# Mutational analysis of a minibinder against a *Methanobacterium* DUF2769 protein

The target was a DUF2769 domain-containing protein from *Methanobacterium*.

Target sequence: MGKVDLNRENINKCLCATCPVQVDSKCSKDKLELLNQKLEKEGDVRDIFKDEELPLVYCAFGVAECGDLSSTELCKCTQCPVWLENNLANNEPIEYFCVEGVPK

Starting binder: MTLEELQQLLQQNKGASDTVTAEIQRQIQDVYFEERATSKGATAAERARYKALRKRLRARKKKKLQ

Predicted starting complex, target first:
């Protein structure tokens, strides 16, 4: 029952790479580097990546695999174009998707 | 205001200044953190976390206005 599509448009719009929850996570930084390398290839994101390889757009697929996130920092999800375009304020949770899971 | 009403307000102000949109976004978080901090369905630890997050959010606004 996904509210958000996992695609290149949403990856490009997503603010997770600069989010205070993510920015100090080595796990997230490593996955972001791999993401940037693989996105140079053409193709559907779902054909290129497994969910656990993605360090962003958690609103599309769920809780981060990384265990070193800073869930006491302020989240940027409510500032994100993906959040606004998909009306995620109407759901629960409305942010911290990387910690709490997909909006329902 | 509800979270839905605040999101609608943000949409209506699309293209407005960064200051206006940032304040609406801040209000969204403030309302949500309060709802989570007082939710009977949440654990005491979750309520405490959201209470602390709301305090952190309000401290950020005070610093930004200086």
């Amino acid at each position: 029952m996904g509210k958000v599509d996992l695609n290149r448009e949403n990856i490009n719009k997503c603010l997770c790479a600069t989010c205070p929850v993510q920015v100090d996570s080595k796990c997230s930084k490593d996955k972001l580097e791999l993401l940037n390398q693989k996105l140079e290839k053409e193709g559907d994101v779902r054909d290129i990546f497994k969910d656990e390889e993605l360090p962003l757009v958690y609103c599309a697929f769920g809780v981060a695999e990384c265990g070193d996130l800073s869930s006491t920092e302020l989240c940027k999800c409510t500032q994100c174009p993906v959040w606004l375009e998909n009306n995620l304020a109407n759901n629960e949770p409305i942010e911290y998707f990387c910690v709490e899971g997909v909006p329902k | 205001m509800t979270l839905e009403e605040l999101q609608q307000l943000l949409q209506q102000n699309k293209g407005a200044s960064d200051t206006v949109t940032a304040e609406i976004q801040r209000q969204i978080q403030d309302v949500y953190f309060e709802e989570r901090a007082t939710s009977k369905g949440a654990t005491a630890a979750e309520r405490a976390r959201y209470k602390a997050l709301r305090k952190r959010l309000r401290a950020r606004k005070k610093k930004k206005l200086q």

All structures and binding outcomes here were predicted by computation, and none was measured.

## Contacts with the target's acidic loops

The first variant carried the binder mutations Gln25Met, Tyr32Phe, Arg49Ile and Arg56His. Gln25 had touched target Gln79, Tyr32 had hydrogen-bonded to target Glu92, and Arg49 and Arg56 had formed salt bridges with target Glu100 and Glu73. The predicted binding outlook was strongly negative, and the starting design remained the template. No reliable complex emerged, possibly because several polar links to glutamates were disrupted together.

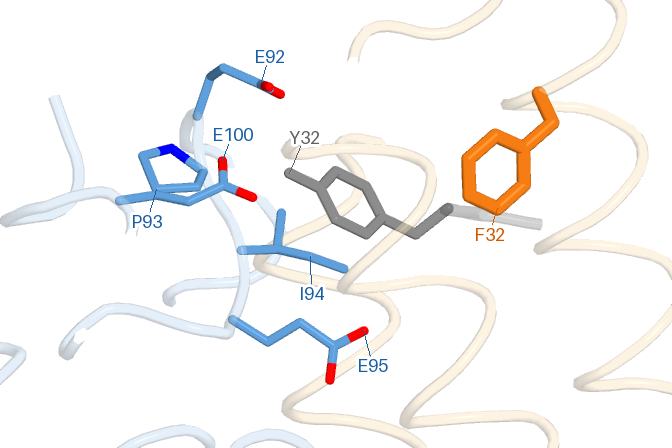
Tyr32Phe overlaid on the earlier pose near target Glu92, Ile94 and Glu95, with the old side chain gray, the new one orange and target residues blue. The close-ups each come from a single predicted structure, whose polar contacts are dashed; the text counts only contacts that most of the models share.

Gln7Ile, Glu46Arg and Leu53Ile came next. Gln7 had hydrogen-bonded to target Asn87 and Ala89, Glu46 had no stable partner, and Leu53 had rested against target Thr72 and Tyr96. This variant was predicted to bind far more strongly and became the template. Ile7 touched only Ala89, Ile53 kept the same neighbors, and Arg46 formed salt bridges with target Glu92 and Glu100. Reversing a negative charge near these glutamates plausibly helped, although its contribution was not isolated.

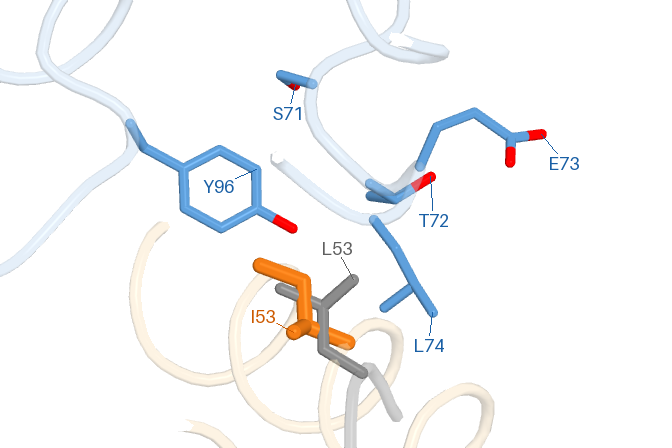
Leu53Ile beside target Thr72, Leu74 and Tyr96.

Arg36Leu alone replaced a binder residue that had formed a salt bridge with target Glu92. By prediction it was a large loss for binding, and it was discarded. The binder could no longer be placed with confidence, suggesting that a hydrocarbon side chain could not substitute for this charge pair.

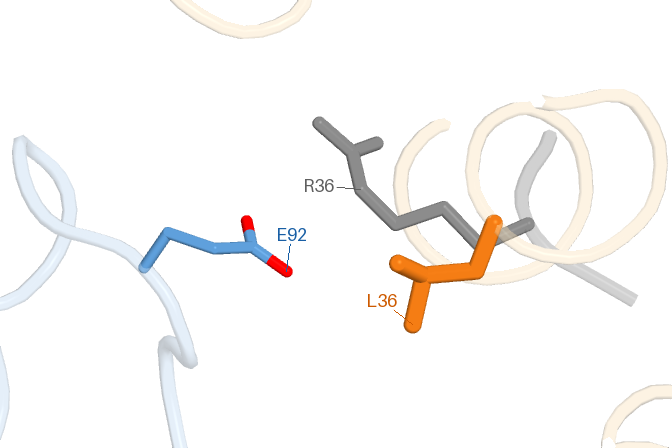
Arg36Leu overlaid on the earlier pose, with target Glu92.

Val31Ala, Thr43Ser, Arg56Lys and Lys62Arg were combined. Only Arg56 had made steady contact, engaging the backbone of target Thr72 along with Glu73 and Leu74. Predicted binding improved, and all four mutations entered the template. Lys56 kept the Glu73 salt bridge and lay against Thr72 and Leu74 without the backbone hydrogen bond, while the other new residues stayed off the target. The contacts did not clearly explain the gain.

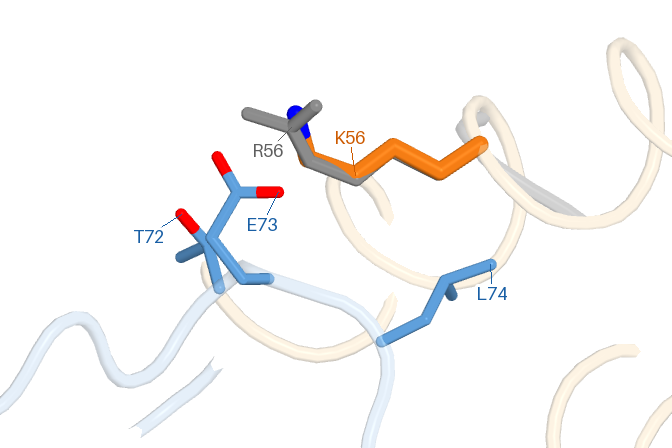
Arg56Lys with target Thr72, Glu73 and Leu74.

The next variant contained Gln11Lys, Gln29Asn, Arg36Leu and Tyr50Leu. Gln11 had only grazed the target, Gln29 had hydrogen-bonded to target Cys75 and Glu95, and Arg36 and Tyr50 had engaged target Glu92 and Glu100. Its computed outlook was strongly negative, so the template stood. No dependable pose was found. Arg36Leu had done the same alone on the previous template, so little could be inferred about the other mutations.

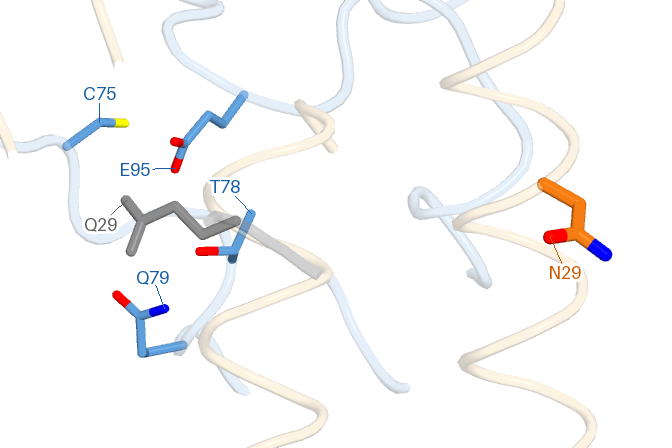
Gln29Asn overlaid on the earlier pose, with target Cys75, Thr78, Gln79 and Glu95.

## Helix 3 and the surface around target Thr72

Lys14Gln, Ser43Thr, Ile53Ala and Lys56Arg were tested together. Lys14 had hydrogen-bonded to target Asn87, Ser43 had no partner, Ile53 had contacted target Thr72 and Tyr96, and Lys56 had paired with target Glu73. The variant was predicted to bind far more weakly and was dropped. Arg56 retained the salt bridge, but Gln14 and Ala53 only brushed the target, and binder Arg49 lost its backbone hydrogen bond to target Ser71. Alanine was probably too small to fill the space at position 53.

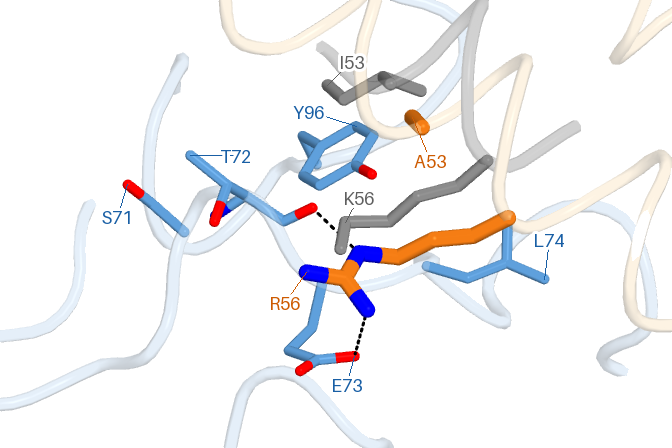
Lys56Arg and Ile53Ala against target Ser71 to Leu74 and Tyr96.

Ile53Leu by itself restored the starting residue beside target Thr72 and Tyr96. The model counted it as a loss for binding, and Ile53 was retained. Leu53 kept both neighbors and also reached target Glu73, but binder Arg46 lost its salt bridge to target Glu92, among other shifts. Because the two side chains are isomers, shape was the likely cause: isoleucine's branch near the backbone may have seated helix 3 better.

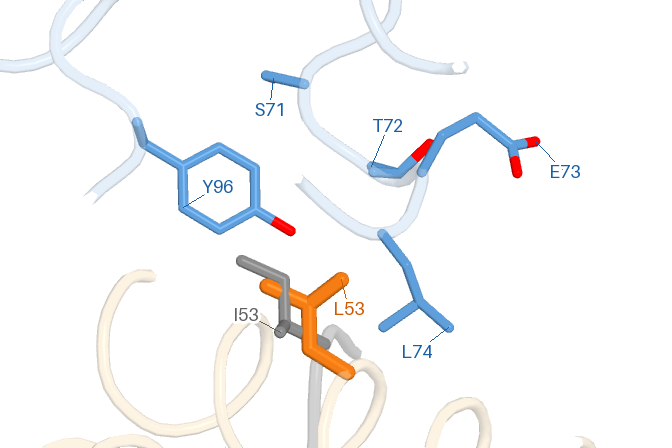
Ile53Leu with target Thr72, Glu73, Leu74 and Tyr96.

Leu10Val, Arg36Met, Ala52Gly and Lys56Phe followed. Leu10 had lain against target Trp83 and Leu84, Ala52 had touched target Thr72, and Arg36 and Lys56 had paired with target Glu92 and Glu73. Predicted binding worsened sharply, leaving the template unchanged. The complex could not be modelled reliably. Removing the positive charges was a likely cause, though the smaller residues at 10 and 52 may also have mattered.

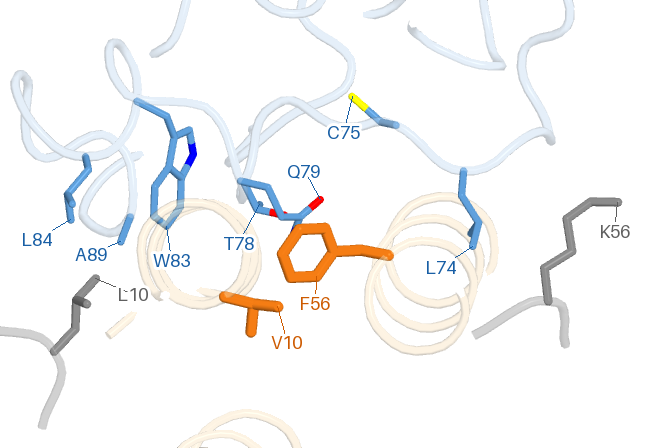
Lys56Phe and Leu10Val overlaid on the earlier pose, with target residues including Leu74, Trp83 and Leu84.

## The target's Glu92 to Glu100 segment and its neighbors

Tyr32Trp, Tyr50Glu and Ala52Asn altered the binder's hydrogen-bond partners for target Glu92 and Glu100 and a small contact with target Thr72. The predicted outlook was strongly negative, and none was kept. No trustworthy pose resulted. Glu50 would probably have repelled Glu100, and the larger residues at 32 and 52 may have crowded the interface.

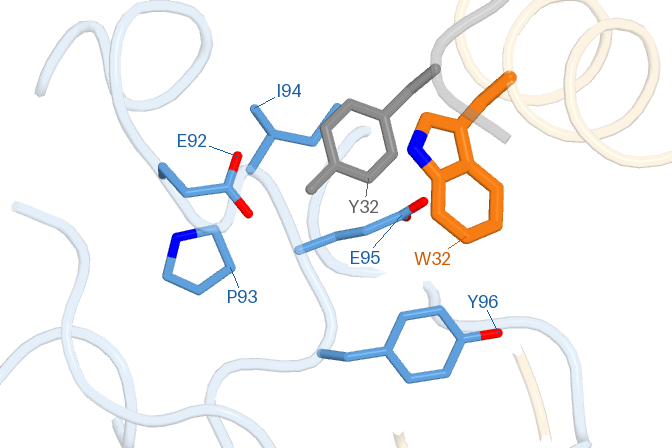
Tyr32Trp beside target Glu92 through Tyr96.

Another variant combined Thr21Ile, Arg36Lys, Ile53Leu and Leu57Phe. The old residues had contacted, respectively, target Leu84, Glu92, the Thr72 and Tyr96 pair, and Leu74. It was expected to bind more weakly than the template and was set aside. Each replacement kept its partners, but binder Gln29 lost its hydrogen bond to target Cys75 and binder Arg46 its bridge to Glu92. Ile53Leu might have accounted for the decline. Lys36 preserved both the salt bridge and a defined complex, consistent with a need for positive charge there.

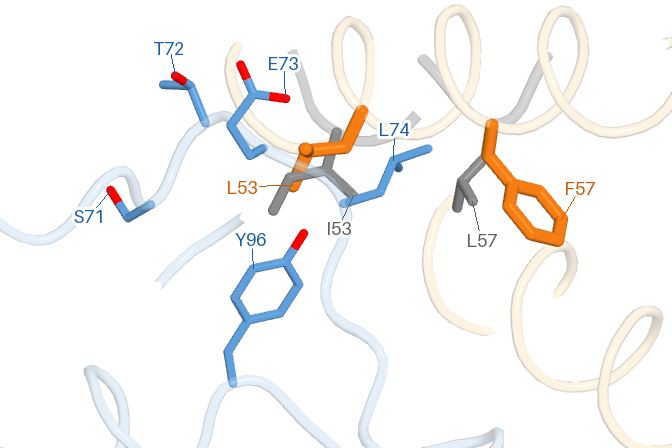
Ile53Leu and Leu57Phe near target Thr72, Leu74 and Tyr96.

Ile7Gln, Ala31Val, Arg46Glu and Lys56Arg each reinstated a starting residue. Ile7 had touched target Ala89, Ala31 had no steady contact, and Arg46 and Lys56 had paired with target Glu92 and Glu73. In the calculation this was a large loss for binding, and the template was kept. Gln7 and Arg56 regained hydrogen bonds to the target backbone, but Glu46 had no stable partner. Returning a negative charge to this acidic region may have outweighed those bonds.

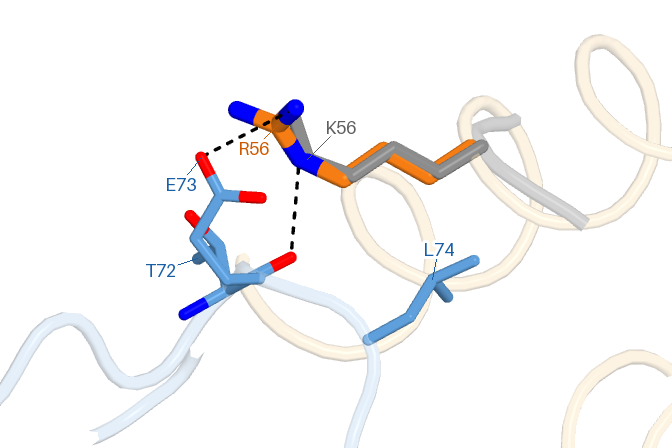
Lys56Arg alongside target Thr72, Glu73 and Leu74.

Ile7Tyr, Arg26Ala, Arg49Tyr and Tyr50Ser were introduced together. Ile7 had contacted target Ala89, Arg26 had skimmed target Gln79, and Arg49 and Tyr50 had both engaged target Glu100. Modelled binding worsened greatly, and the variant was rejected. Its placement was uncertain, plausibly because Glu100 lost a charged partner and serine was too short to replace the tyrosine's hydrogen bond.

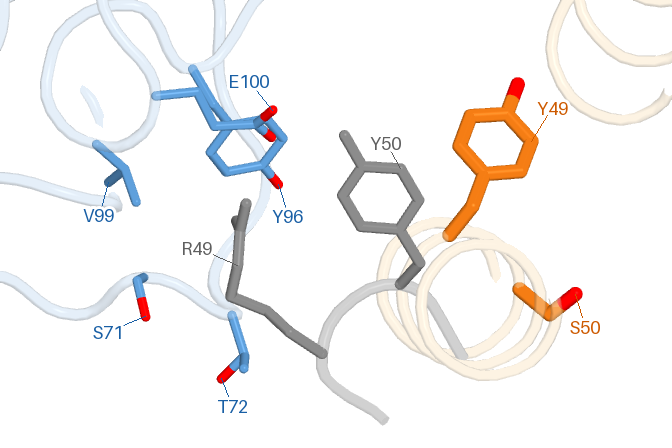
Arg49Tyr and Tyr50Ser overlaid on the earlier pose, with target Ser71, Thr72, Tyr96, Val99 and Glu100.

Gln11Asn, Ile53Leu and Lys56Arg changed a glancing contact with target Asn87 and Asn90 and two residues lying against target Thr72. The computed outlook was strongly negative, and the template stayed. Asn11 hydrogen-bonded to Asn90 and Arg56 to the Thr72 backbone, while binder Arg49 and Ala52 lost contact with Thr72. The decline exceeded that of Ile53Leu alone. Lys56Arg was a plausible contributor, having recurred in poor variants, but it was not separated from Gln11Asn.

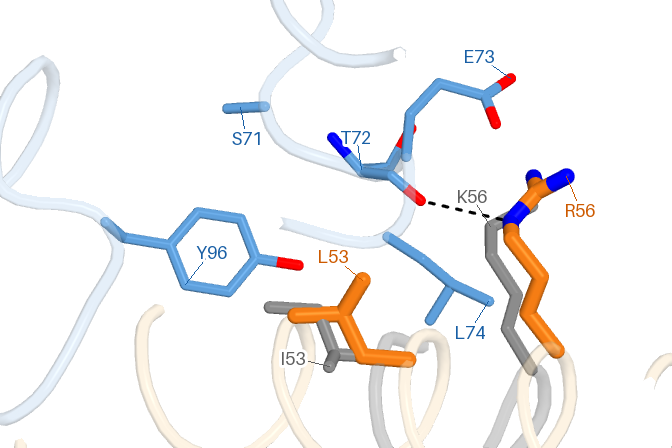
Ile53Leu and Lys56Arg facing target Thr72, Glu73, Leu74 and Tyr96.

## Helices 1 and 2 of the binder

Leu10Met, Gln11Tyr, Tyr32Asn and Arg36His formed the next variant. Leu10 had contacted target Trp83 and Leu84, Gln11 had been peripheral, and Tyr32 and Arg36 had both engaged target Glu92. It was predicted to bind far more weakly and was not adopted. No credible complex formed in the model. Short asparagine and mostly uncharged histidine were probably poor replacements around Glu92.

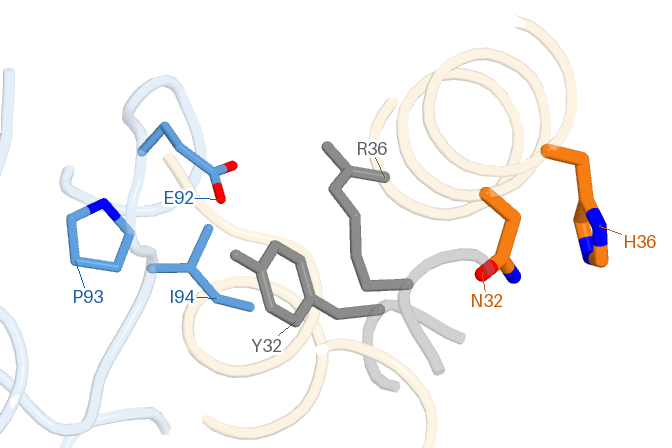
Tyr32Asn and Arg36His overlaid on the earlier pose, with target Glu92, Pro93 and Ile94.

Lys14Tyr, Arg26Gln, Gln29Leu and Phe33Tyr were then examined. Lys14 had bonded to target Asn87, Arg26 had grazed target Gln79, Gln29 had bonded to target Cys75 and Glu95, and Phe33 had rested on Glu95 and target Tyr96. The set was a large predicted loss for binding and was discarded. Tyr14 made only faint contact, Gln26 none, and Leu29 touched only target Thr78. Tyr33 gained a hydrogen bond to Glu95 but left Tyr96, which apparently did not offset the polar links lost at 14 and 29.

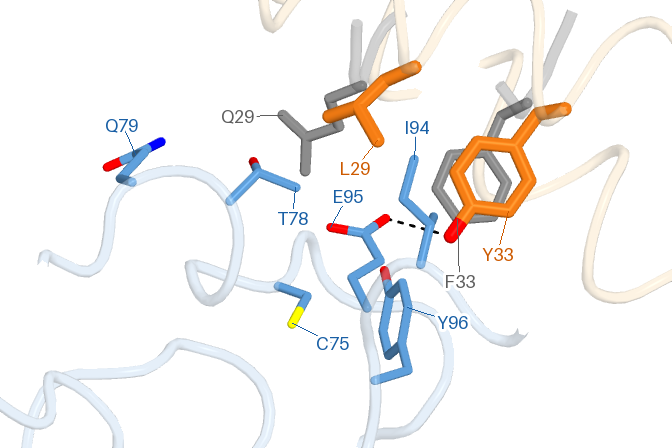
Gln29Leu and Phe33Tyr with target Cys75, Thr78, Glu95 and Tyr96.

Leu10His, Gln25Leu and Ile53Val were combined. Leu10 had contacted target Trp83 and Leu84, Gln25 had hydrogen-bonded to the backbone of target Thr78, and Ile53 had met target Thr72 and Tyr96. Predicted binding worsened, so the template was retained. Val53 kept its neighbors and Leu25 lay against Trp83 and Leu84, but the Thr78 bond disappeared and His10 made only slight contact. The more polar histidine probably suited this hydrophobic patch less well than leucine.

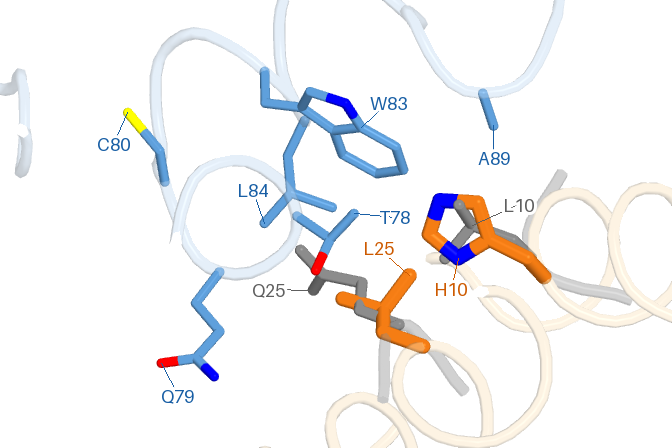
Gln25Leu and Leu10His near target Thr78, Trp83, Leu84 and Ala89.

Met1Gln changed the binder's N-terminal residue, which had no steady contact with the target. The predicted outlook was positive, and this variant became the template. Gln1 also stayed off the target, so the contacts offered no explanation.

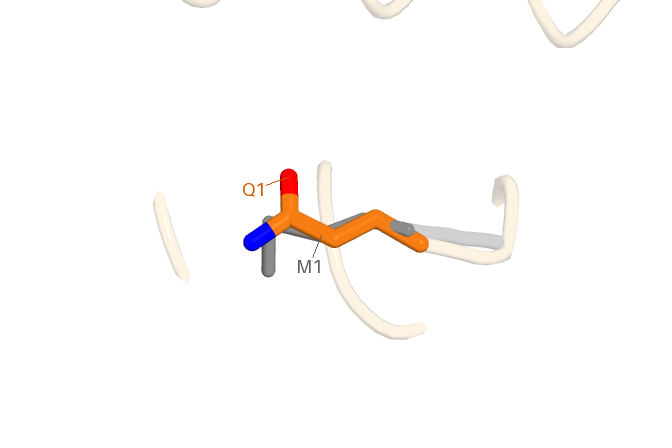
Met1Gln, with no target residue close enough to be drawn.

## The resulting interface

The best design carried Met1Gln, Gln7Ile, Val31Ala, Thr43Ser, Glu46Arg, Leu53Ile, Arg56Lys and Lys62Arg. It had a confidently modelled interface and was predicted to bind far better than the starting design.

Final binder: QTLEELIQLLQQNKGASDTVTAEIQRQIQDAYFEERATSKGASAARRARYKAIRKKLRARKRKKLQ

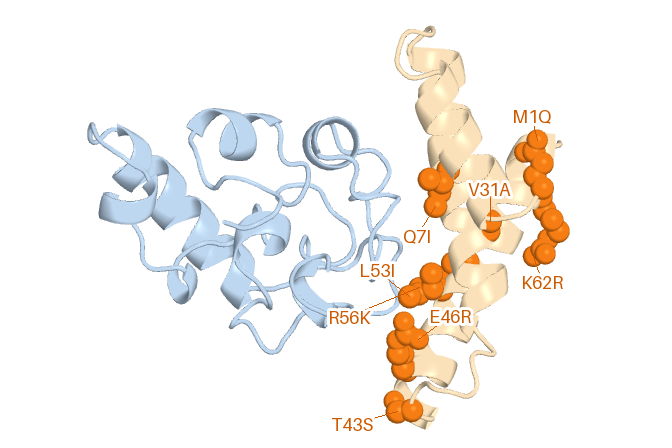
The whole final complex, with the target pale blue, the binder pale orange and side chains that differ from the start as orange spheres.

The predictions favored positive charges opposite the target's glutamates: binder Arg36 at Glu92, Arg46 at Glu92 and Glu100, Arg49 at Glu100 and Lys56 at Glu73. The favored designs also kept hydrogen bonds from binder Tyr32 and Tyr50 to target Glu92 and Glu100, from Gln29 to target Cys75 and Glu95, from Gln25 to target Thr78, and from Lys14 to target Asn87.

Hydrophobic contacts completed the surface. Binder Ile53 was preferred over leucine against target Thr72 and Tyr96, Leu10 and Ile28 lay against target Trp83, Phe33 met Tyr96, and Leu57 met target Leu74.

The predictions argued against uncharged residues at binder position 36, acidic ones at 46 or 50, smaller ones at 53, and trading established hydrogen bonds for hydrophobic contact. Single mutations directly supported the interface preferences only at 36 and 53, and the others were inferred from combined changes and modelled contacts.